The target is the CdiI immunity protein domain-containing protein.

Target sequence: MRHTLTDLARCLWGDEYGPTPACDAPWQHEESYFTELLTFAGPDEILAMLRTLCPHVVDGYLPVWVRNLAHRLLLLQCPDDPALLREAANSLYSHGPDWDDIAEELTGRADALEA

Starting antibody Fv, with heavy (HC) and light (LC) variable domains each numbered sequentially: VH: QVQLVQSGAEVKKPGSSVKVSCKASGGRISNYNIGWVRQAPGQGLEWVGSVNPFLDTTNYARKFQGRVTITADKSSNIAYMELTSLRFEDTAVYYCARLVFGESKEIRKINGIILFVWGQGTTVTVSS VL: QSALTQPPSASGSPGQSVTISCTGTYNNMGPDNGVSWYQQHAGKVPKLMIFENSKRASGVPDRFSGSKSGNTASLTVSGLQAEDEADYYCSSKENNGIYAVFGGGTKLTVL

Computed backbone of the complex, before any changes:
Amino acid sequence: MRHTLTDLARCLWGDEYGPTPACDAPWQHEESYFTELLTFAGPDEILAMLRTLCPHVVDGYLPVWVRNLAHRLLLLQCPDDPALLREAANSLYSHGPDWDDIAEELTGRADALEA
Amino acid sequence: QVQLVQSGAEVKKPGSSVKVSCKASGGRISNYNIGWVRQAPGQGLEWVGSVNPFLDTTNYARKFQGRVTITADKSSNIAYMELTSLRFEDTAVYYCARLVFGESKEIRKINGIILFVWGQGTTVTVSS
Amino acid sequence: QSALTQPPSASGSPGQSVTISCTGTYNNMGPDNGVSWYQQHAGKVPKLMIFENSKRASGVPDRFSGSKSGNTASLTVSGLQAEDEADYYCSSKENNGIYAVFGGGTKLTVL
């Protein structure tokens, strides 16, 4: 059975909504393996993970650092998509003030593209 | 950075409705989760609910489910909290605030509700 | 009755340290629950002081610190100053749903 990013994230950080795939192999619990797959994932796969595990889930599907990295990698592949820029900004604003300056820049880029 | 300015005091009769506004300035309301909290005279803080205007998602405390509606108007940059079927015990100061979801470092998952920036409050008095 | 239990009052002299406790249950103050602390001066709006158990909000002096052990969180105010006289509320999230819960508040008096 092939594991998606979403399935690996569930093995690493859990899921409250139902059965996860079998998480028996040691590599399914390695953040380095997940990070490598995320690094080379296409936009559709990154979005599928984000839409499945964020933002309606409050209790621990994705750590904030995973979510931030996923949005960054998504925007590197889709730099001129105003909807994705605004989604990333909303995610940054929702999870602390530490990155508000970056979120404001993303919002500004979206505004410019839609002007 | 963002500032939240709320509508003025309201005096209402039991059984009526109130709609409190929360206008963002120095920021865009669609960027923020907005939480609502109330404080009855001489009492502590009580959670009412929240909205994410970007996603159009809401969460309401069980006590208010069915009587509260929390919305946001992106074009006016205003969030609203409407409370219906008012009772004398609904007399309180109602606050809006920027809501952030915090993380527990131990398990590295979201496990907190944090209210960073507060509006000045709106006094709602329910009396005959 | 508040979901989180705080002492109704605390006091100290200028320069001293005071610790305010906040006790909950496994479902709101367990290992998975982050704690925030709010300061409210009389007649004013609450202000965030501490979040995620121990992280200070922007502009909050170093003399405010937070910790959590078991089902009890603590706010420590060291080097007490007259301006620290206020009500202090702890807050956490319930495990099942997006609910903030609050303590009943502690009135801190600076003698």

All structures and outcomes described here are model predictions, not experimental measurements.

## Variant 1: HC Val100→Asp

With HC Val100→Asp, predicted binding drops relative to the starting design, which serves as the initial reference. The valine, in CDR-H3, rests against target His95 and Gly96, whereas the aspartate only grazes target Tyr93, Ser94, Gly96 and Pro97. CDR-H1 gains hydrogen bonds, but the salt bridges from HC Arg108 to target Glu31 and from LC Lys93 to target Asp59 disappear. A carboxylate is costly to strip of water, and it probably suits this site less well than a compact nonpolar group. The swap is discarded.

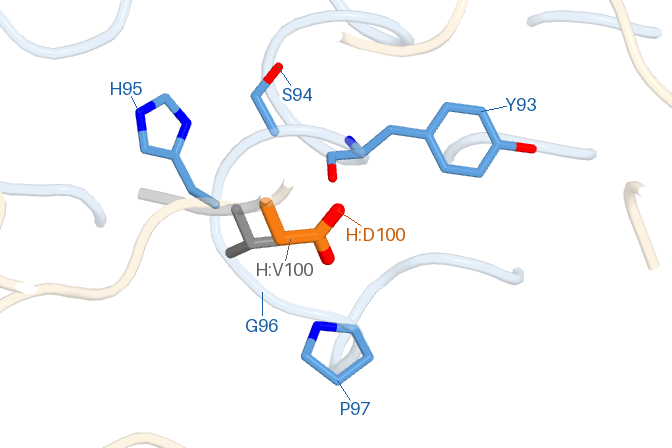
HC Val100→Asp beside target Tyr93 to Pro97, with the old side chain in gray, the new one in orange and target residues in blue. These views use one predicted model apiece and draw its polar contacts as dashes; a bond that most other predictions lack is treated as absent in the text.

## Variant 2: HC Arg98→Lys

The charge-preserving swap HC Arg98→Lys leaves modelled binding about as it is. Arginine forms a salt bridge with target Asp100 and a hydrogen bond to the backbone of target Tyr93. Lysine keeps only the salt bridge, while HC Ser30 and Asn31 gain hydrogen bonds to target Asn90 and Thr107, respectively. The positive charge may therefore matter more than the group that carries it. The reference retains arginine.

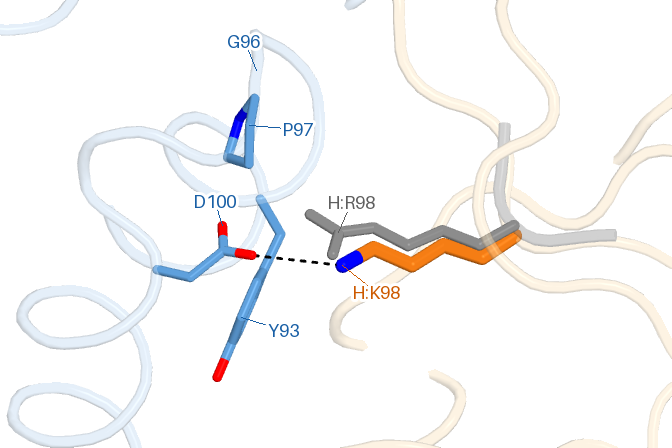
HC Arg98→Lys with target Tyr93, Gly96, Pro97 and Asp100.

## Variant 3: HC Tyr32→Arg + Val100→Ile

In predicted binding, the HC Tyr32→Arg + Val100→Ile variant is severely impaired. HC Arg32 still lies against target Tyr93, but puts a charge where an aromatic ring was. The larger HC Ile100 keeps target Gly96 and trades His95 for Ser94, and LC Lys93 loses its salt bridge to target Asp59. Either swap could spoil the local fit, and neither is carried forward.

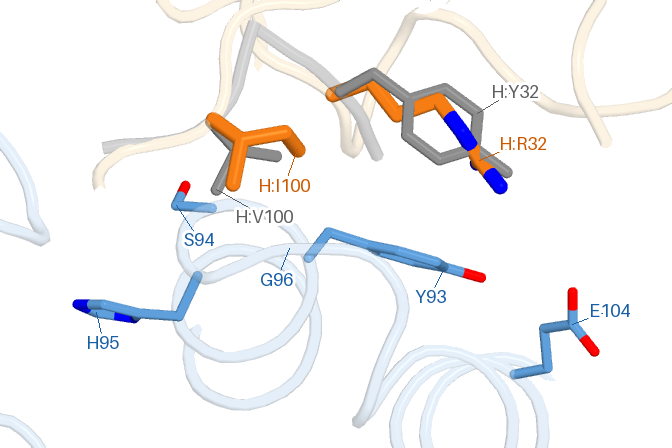
HC Tyr32→Arg + Val100→Ile with target Tyr93, Ser94, His95 and Gly96.

## Variant 4: HC Leu55→Asp

HC Leu55→Asp yields a binder predicted to be tighter. The leucine, in CDR-H2, has no lasting contact with the target, and the aspartate only brushes target His56 and Val57. The clearer changes lie nearby: the backbones of HC Ser30 and Asn31 now hydrogen-bond to target Asn90, and HC Thr57 meets target His56. LC Lys93 and Ile98 let go of target Asp59 and Val58. A polar residue at this edge may help the heavy chain settle against the target. This variant becomes the reference.

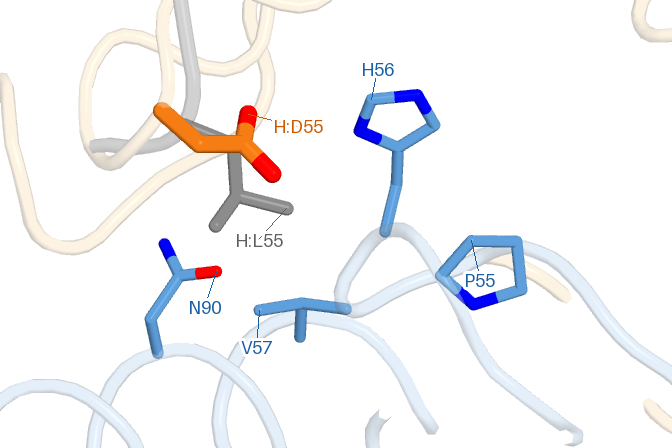
HC Leu55→Asp with target Pro55, His56, Val57 and Asn90.

## Variant 5: HC Arg28→Lys + Asp55→Leu

HC Arg28→Lys + Asp55→Leu is expected to be detrimental relative to the reference. Like arginine, the lysine pairs with target Asp111 while lying near the positive charge of target Arg86. The restored leucine skims target Pro55 instead of His56 and Val57. Since Asp55 was favored on its own, its reversal is the likelier cause, although the lysine is not tested separately. Both swaps are dropped.

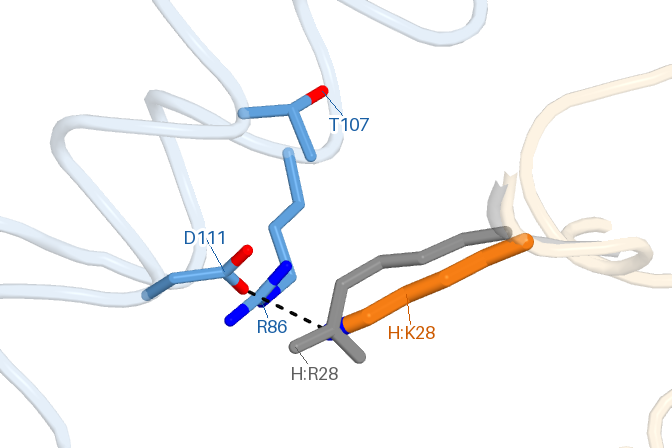
HC Arg28→Lys with target Arg86, Thr107 and Asp111.

## Variant 6: HC Ser30→Gly + Phe54→Trp

With HC Ser30→Gly + Phe54→Trp, computed binding falls. The backbone hydrogen bonds from HC positions 30 and 31 to target Asn90 are lost. Tryptophan still covers target Arg86, Glu87 and Asn90 but lacks the phenylalanine's contact with target Val57, and HC Thr57 leaves target His56. A more flexible backbone, a bulkier ring or both may be responsible. The reference stands.

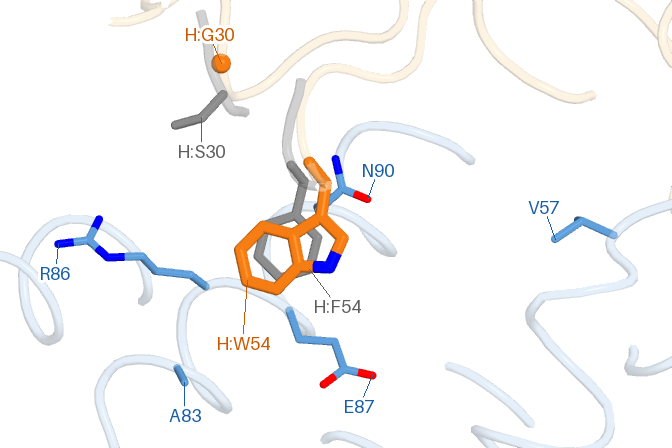
HC Ser30→Gly + Phe54→Trp with target Val57, Arg86, Glu87 and Asn90.

## Variant 7: HC Arg98→Asn + Ile110→Asn

The CDR-H3 pair HC Arg98→Asn + Ile110→Asn weakens predicted binding. Short and neutral, HC Asn98 engages neither target Asp100 nor the backbone of target Tyr93. HC Asn110 replaces nonpolar contact with target His95 by a hydrogen bond, while HC Glu103 loses its bond to the backbone of target Val64. The new polar contact apparently cannot offset these losses, and the pair is set aside.

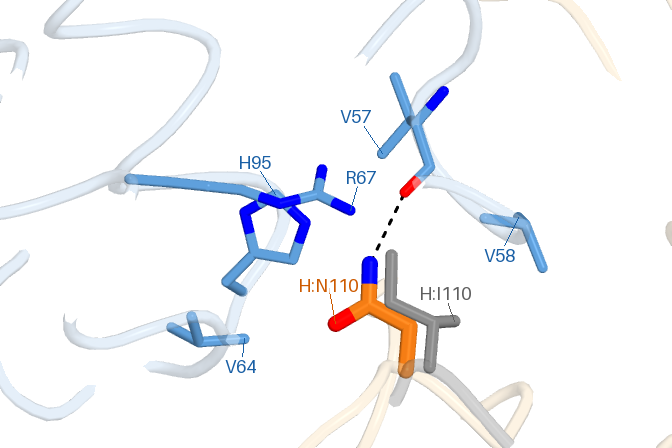
HC Ile110→Asn with target Val57, Val58, Val64, Arg67 and His95.

## Variant 8: HC Asp56→Gly

In modelled binding, the HC Asp56→Gly variant is essentially unchanged. Neither residue makes a persistent contact with the target, which is consistent with a side chain that contributes little to the interface. The reference keeps its aspartate.

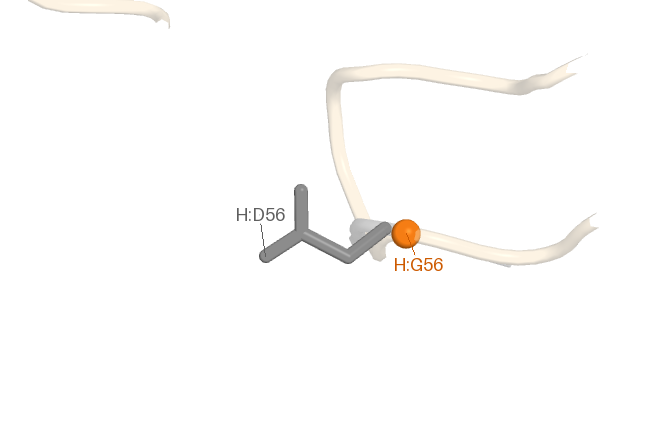
HC Asp56→Gly, with no target residue near enough to be drawn.

## Variant 9: HC Arg98→Asp

HC Arg98→Asp yields a binder predicted to be much looser. The salt bridge to target Asp100 and the hydrogen bond to target Tyr93 both vanish, and a new contact between LC Phe51 and target Pro97 does not compensate. Lysine is tolerated here, asparagine appears in an unfavorable pair, and aspartate alone is strongly penalized. Together these suggest that target Asp100 needs a long, positive partner and may repel an acid. Arginine stays.

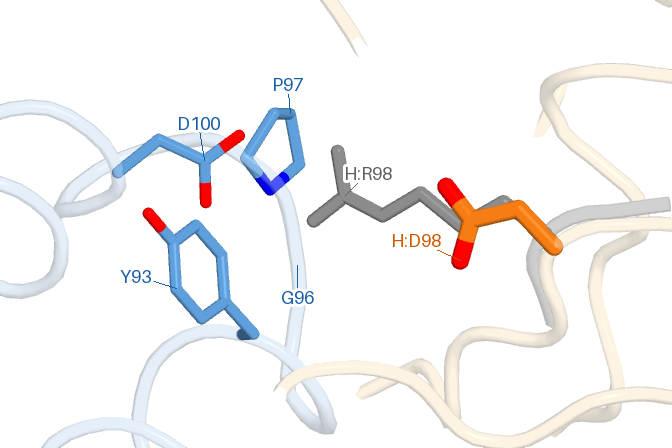
HC Arg98→Asp with target Tyr93, Gly96, Pro97 and Asp100.

## Variant 10: HC Ser30→Glu

HC Ser30→Glu is expected to be roughly neutral for binding. Glutamate preserves the backbone hydrogen bond to target Asn90 and adds a salt bridge to target Arg86, but HC Phe101 loses contact with target Val58. The gain and loss may cancel, or the ion pair may be worth little in competition with water. The reference is unaltered.

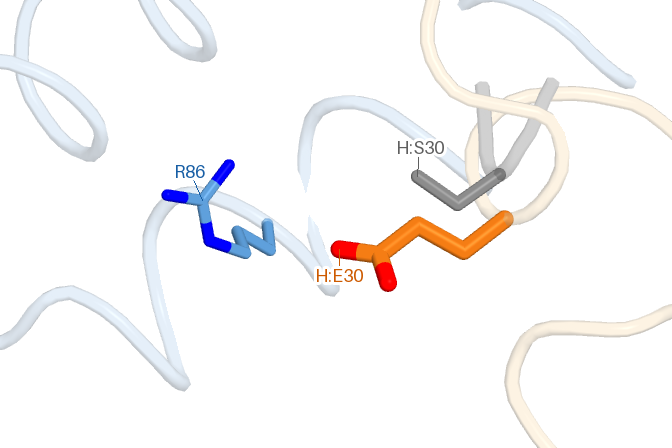
HC Ser30→Glu with target Arg86.

## Variant 11: HC Arg28→Phe + Val100→Thr

With HC Arg28→Phe + Val100→Thr, binding declines in the model. Phenylalanine gives up the salt bridge to target Asp111 and finds no stable contact in return. Threonine, shaped like valine but polar, keeps target Gly96 and shifts from His95 to Ser94. The CDR-H1 backbone bonds to target Asn90 also go, as does the contact of HC Thr57 with target His56. The penalty cannot be assigned to one swap, and neither is kept.

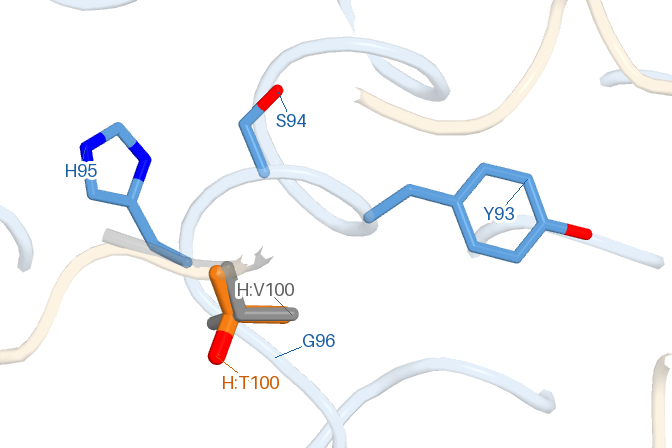
HC Val100→Thr with target Tyr93, Ser94, His95 and Gly96.

## Variant 12: HC Ser30→Glu + Arg108→His

Spanning CDR-H1 and CDR-H3, HC Ser30→Glu + Arg108→His strengthens predicted binding. Glutamate again bridges to target Arg86, histidine sits against target Pro63 as arginine did, and LC Ile98 regains target Val58. Because the glutamate alone was neutral against the same reference, the gain appears to require the histidine, by itself or in combination. A compact ring may suit the proline better than a long charged chain. Both swaps enter the reference.

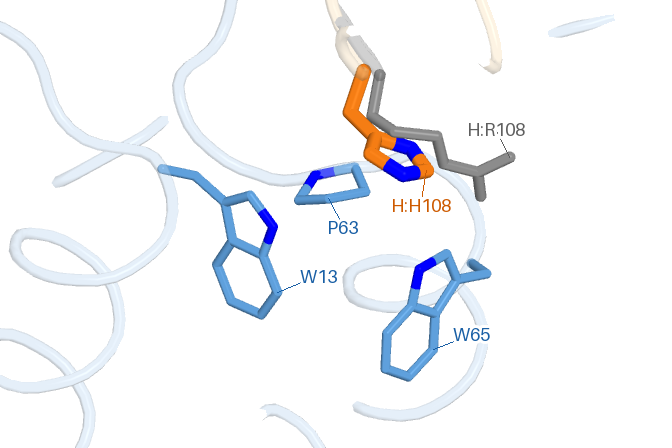
HC Arg108→His with target Trp13, Pro63 and Trp65.

## Variant 13: HC Asn31→Asp + Asn33→Asp

In computed binding, the HC Asn31→Asp + Asn33→Asp variant is impaired. HC Asp31 retains its contacts with target Asn90 and Tyr93 but loses the hydrogen bond to target Thr107, while HC Asp33 still bonds to target Ser94. Each swap preserves shape but exchanges a hydrogen-bond donor for a negative charge, which is probably costly against these uncharged partners. Both asparagines remain.

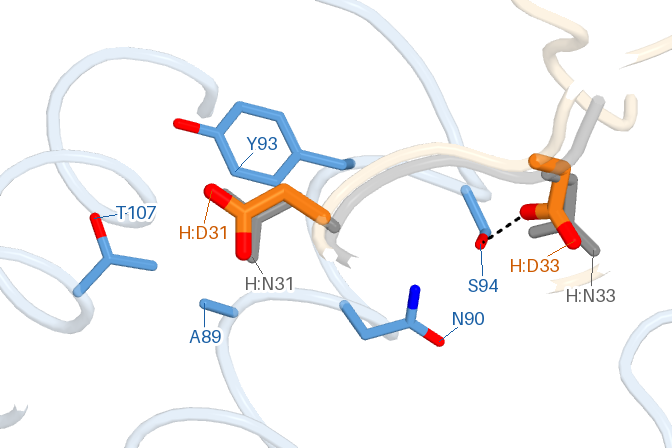
HC Asn31→Asp + Asn33→Asp with target Asn90, Tyr93, Ser94 and Thr107.

## Variant 14: HC Gly112→Ser + Phe116→Leu

HC Gly112→Ser + Phe116→Leu yields a binder modelled as tighter. HC position 112 has no sustained target contact before or after, and leucine takes over the phenylalanine's place against target Pro97. Elsewhere, HC Phe54 gains contact with target Val57 and HC Phe101 with target Ser94, while LC Ile98 leaves target Val58. The swapped residues' own contacts do not explain the gain, which may reflect a subtle reseating of CDR-H3. Both swaps join the reference.

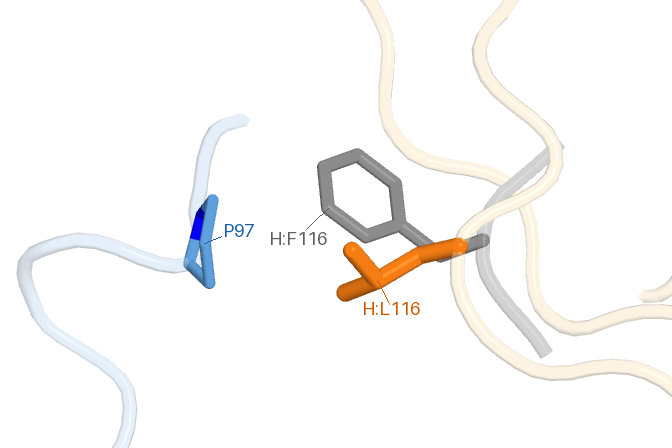
HC Phe116→Leu with target Pro97.

## Variant 15: HC Tyr32→Gln

HC Tyr32→Gln is predicted to be detrimental to binding. The tyrosine lies against target Tyr93, whereas glutamine makes only glancing contact with that ring and with target Asn90. HC Asn31 loses its backbone bond to target Asn90, although HC Lys109 gains a bond to the backbone of target Gly60. This isolated swap suggests that the aromatic ring both supplies packing and steadies its loop. Tyrosine is retained.

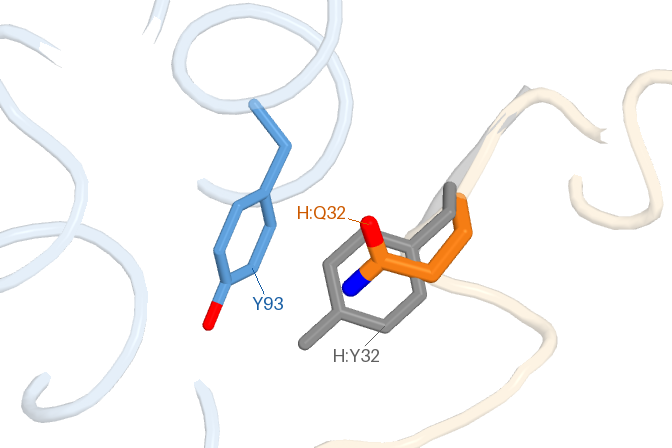
HC Tyr32→Gln with target Tyr93.

## Variant 16: HC Asn31→Arg + Tyr32→Ile

With HC Asn31→Arg + Tyr32→Ile, predicted binding drops sharply. Arginine keeps the contacts with target Asn90 and Tyr93, but touches target Thr107 without the former hydrogen bond. Isoleucine loses target Tyr93 and only just reaches Asn90. The salt bridges from HC Arg28 to target Asp111 and from HC Glu30 to target Arg86 also break, which suggests a disturbance across CDR-H1. The pair is rejected.

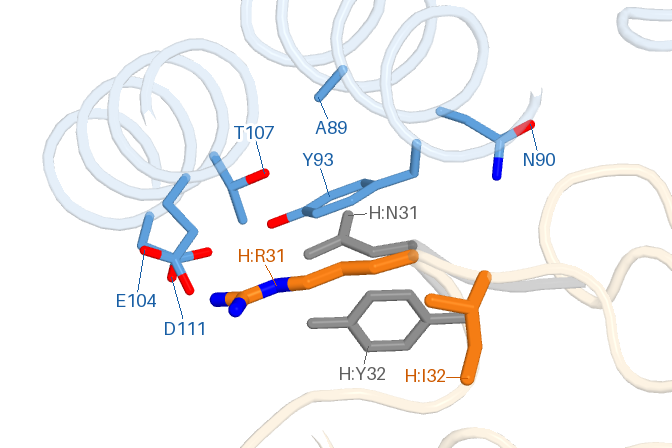
HC Asn31→Arg + Tyr32→Ile with target Asn90, Tyr93, Thr107 and Asp111.

## What the predictions favor

The best design overall is variant 14, which carries HC Ser30→Glu + Leu55→Asp + Arg108→His + Gly112→Ser + Phe116→Leu and an unchanged LC. It is predicted to bind far better than the starting design, and its interface is modelled with confidence.

Final sequence: VH: QVQLVQSGAEVKKPGSSVKVSCKASGGRIENYNIGWVRQAPGQGLEWVGSVNPFDDTTNYARKFQGRVTITADKSSNIAYMELTSLRFEDTAVYYCARLVFGESKEIHKINSIILLVWGQGTTVTVSS VL: QSALTQPPSASGSPGQSVTISCTGTYNNMGPDNGVSWYQQHAGKVPKLMIFENSKRASGVPDRFSGSKSGNTASLTVSGLQAEDEADYYCSSKENNGIYAVFGGGTKLTVL

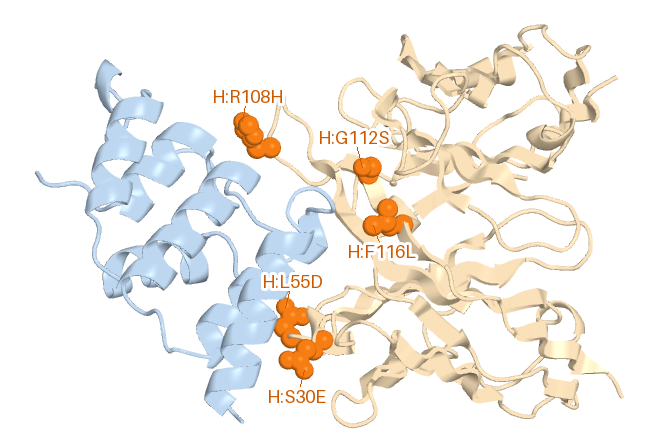
The whole final complex, with the target in pale blue, the binder in pale orange and the side chains that differ from the start as orange spheres.

The predictions favor an interface carried by the heavy chain and centred on the target stretch from Arg86 to Asp100. The clearest preferences are for a long positive side chain at HC 98 facing target Asp100, tyrosine at HC 32 against target Tyr93, and a compact nonpolar valine at HC 100 beside target His95 and Gly96. Paired swaps give weaker support for a positive residue at HC 28 near target Asp111, neutral amides at HC 31 and 33, phenylalanine at HC 54 and isoleucine at HC 110. HC Phe101 and Glu103 also engage the target, around Ser94 and Val64 respectively, but are never varied.

The predicted gains come from around this core: aspartate at HC 55, histidine at HC 108 together with glutamate at HC 30, and serine at HC 112 together with leucine at HC 116. The predictions disfavor acids at HC 98 or 100, acids at HC 31 and 33 together, and loss of the ring at HC 32. They also caution against judging a swap by one added salt bridge or hydrogen bond, since neighboring contacts often shift with it.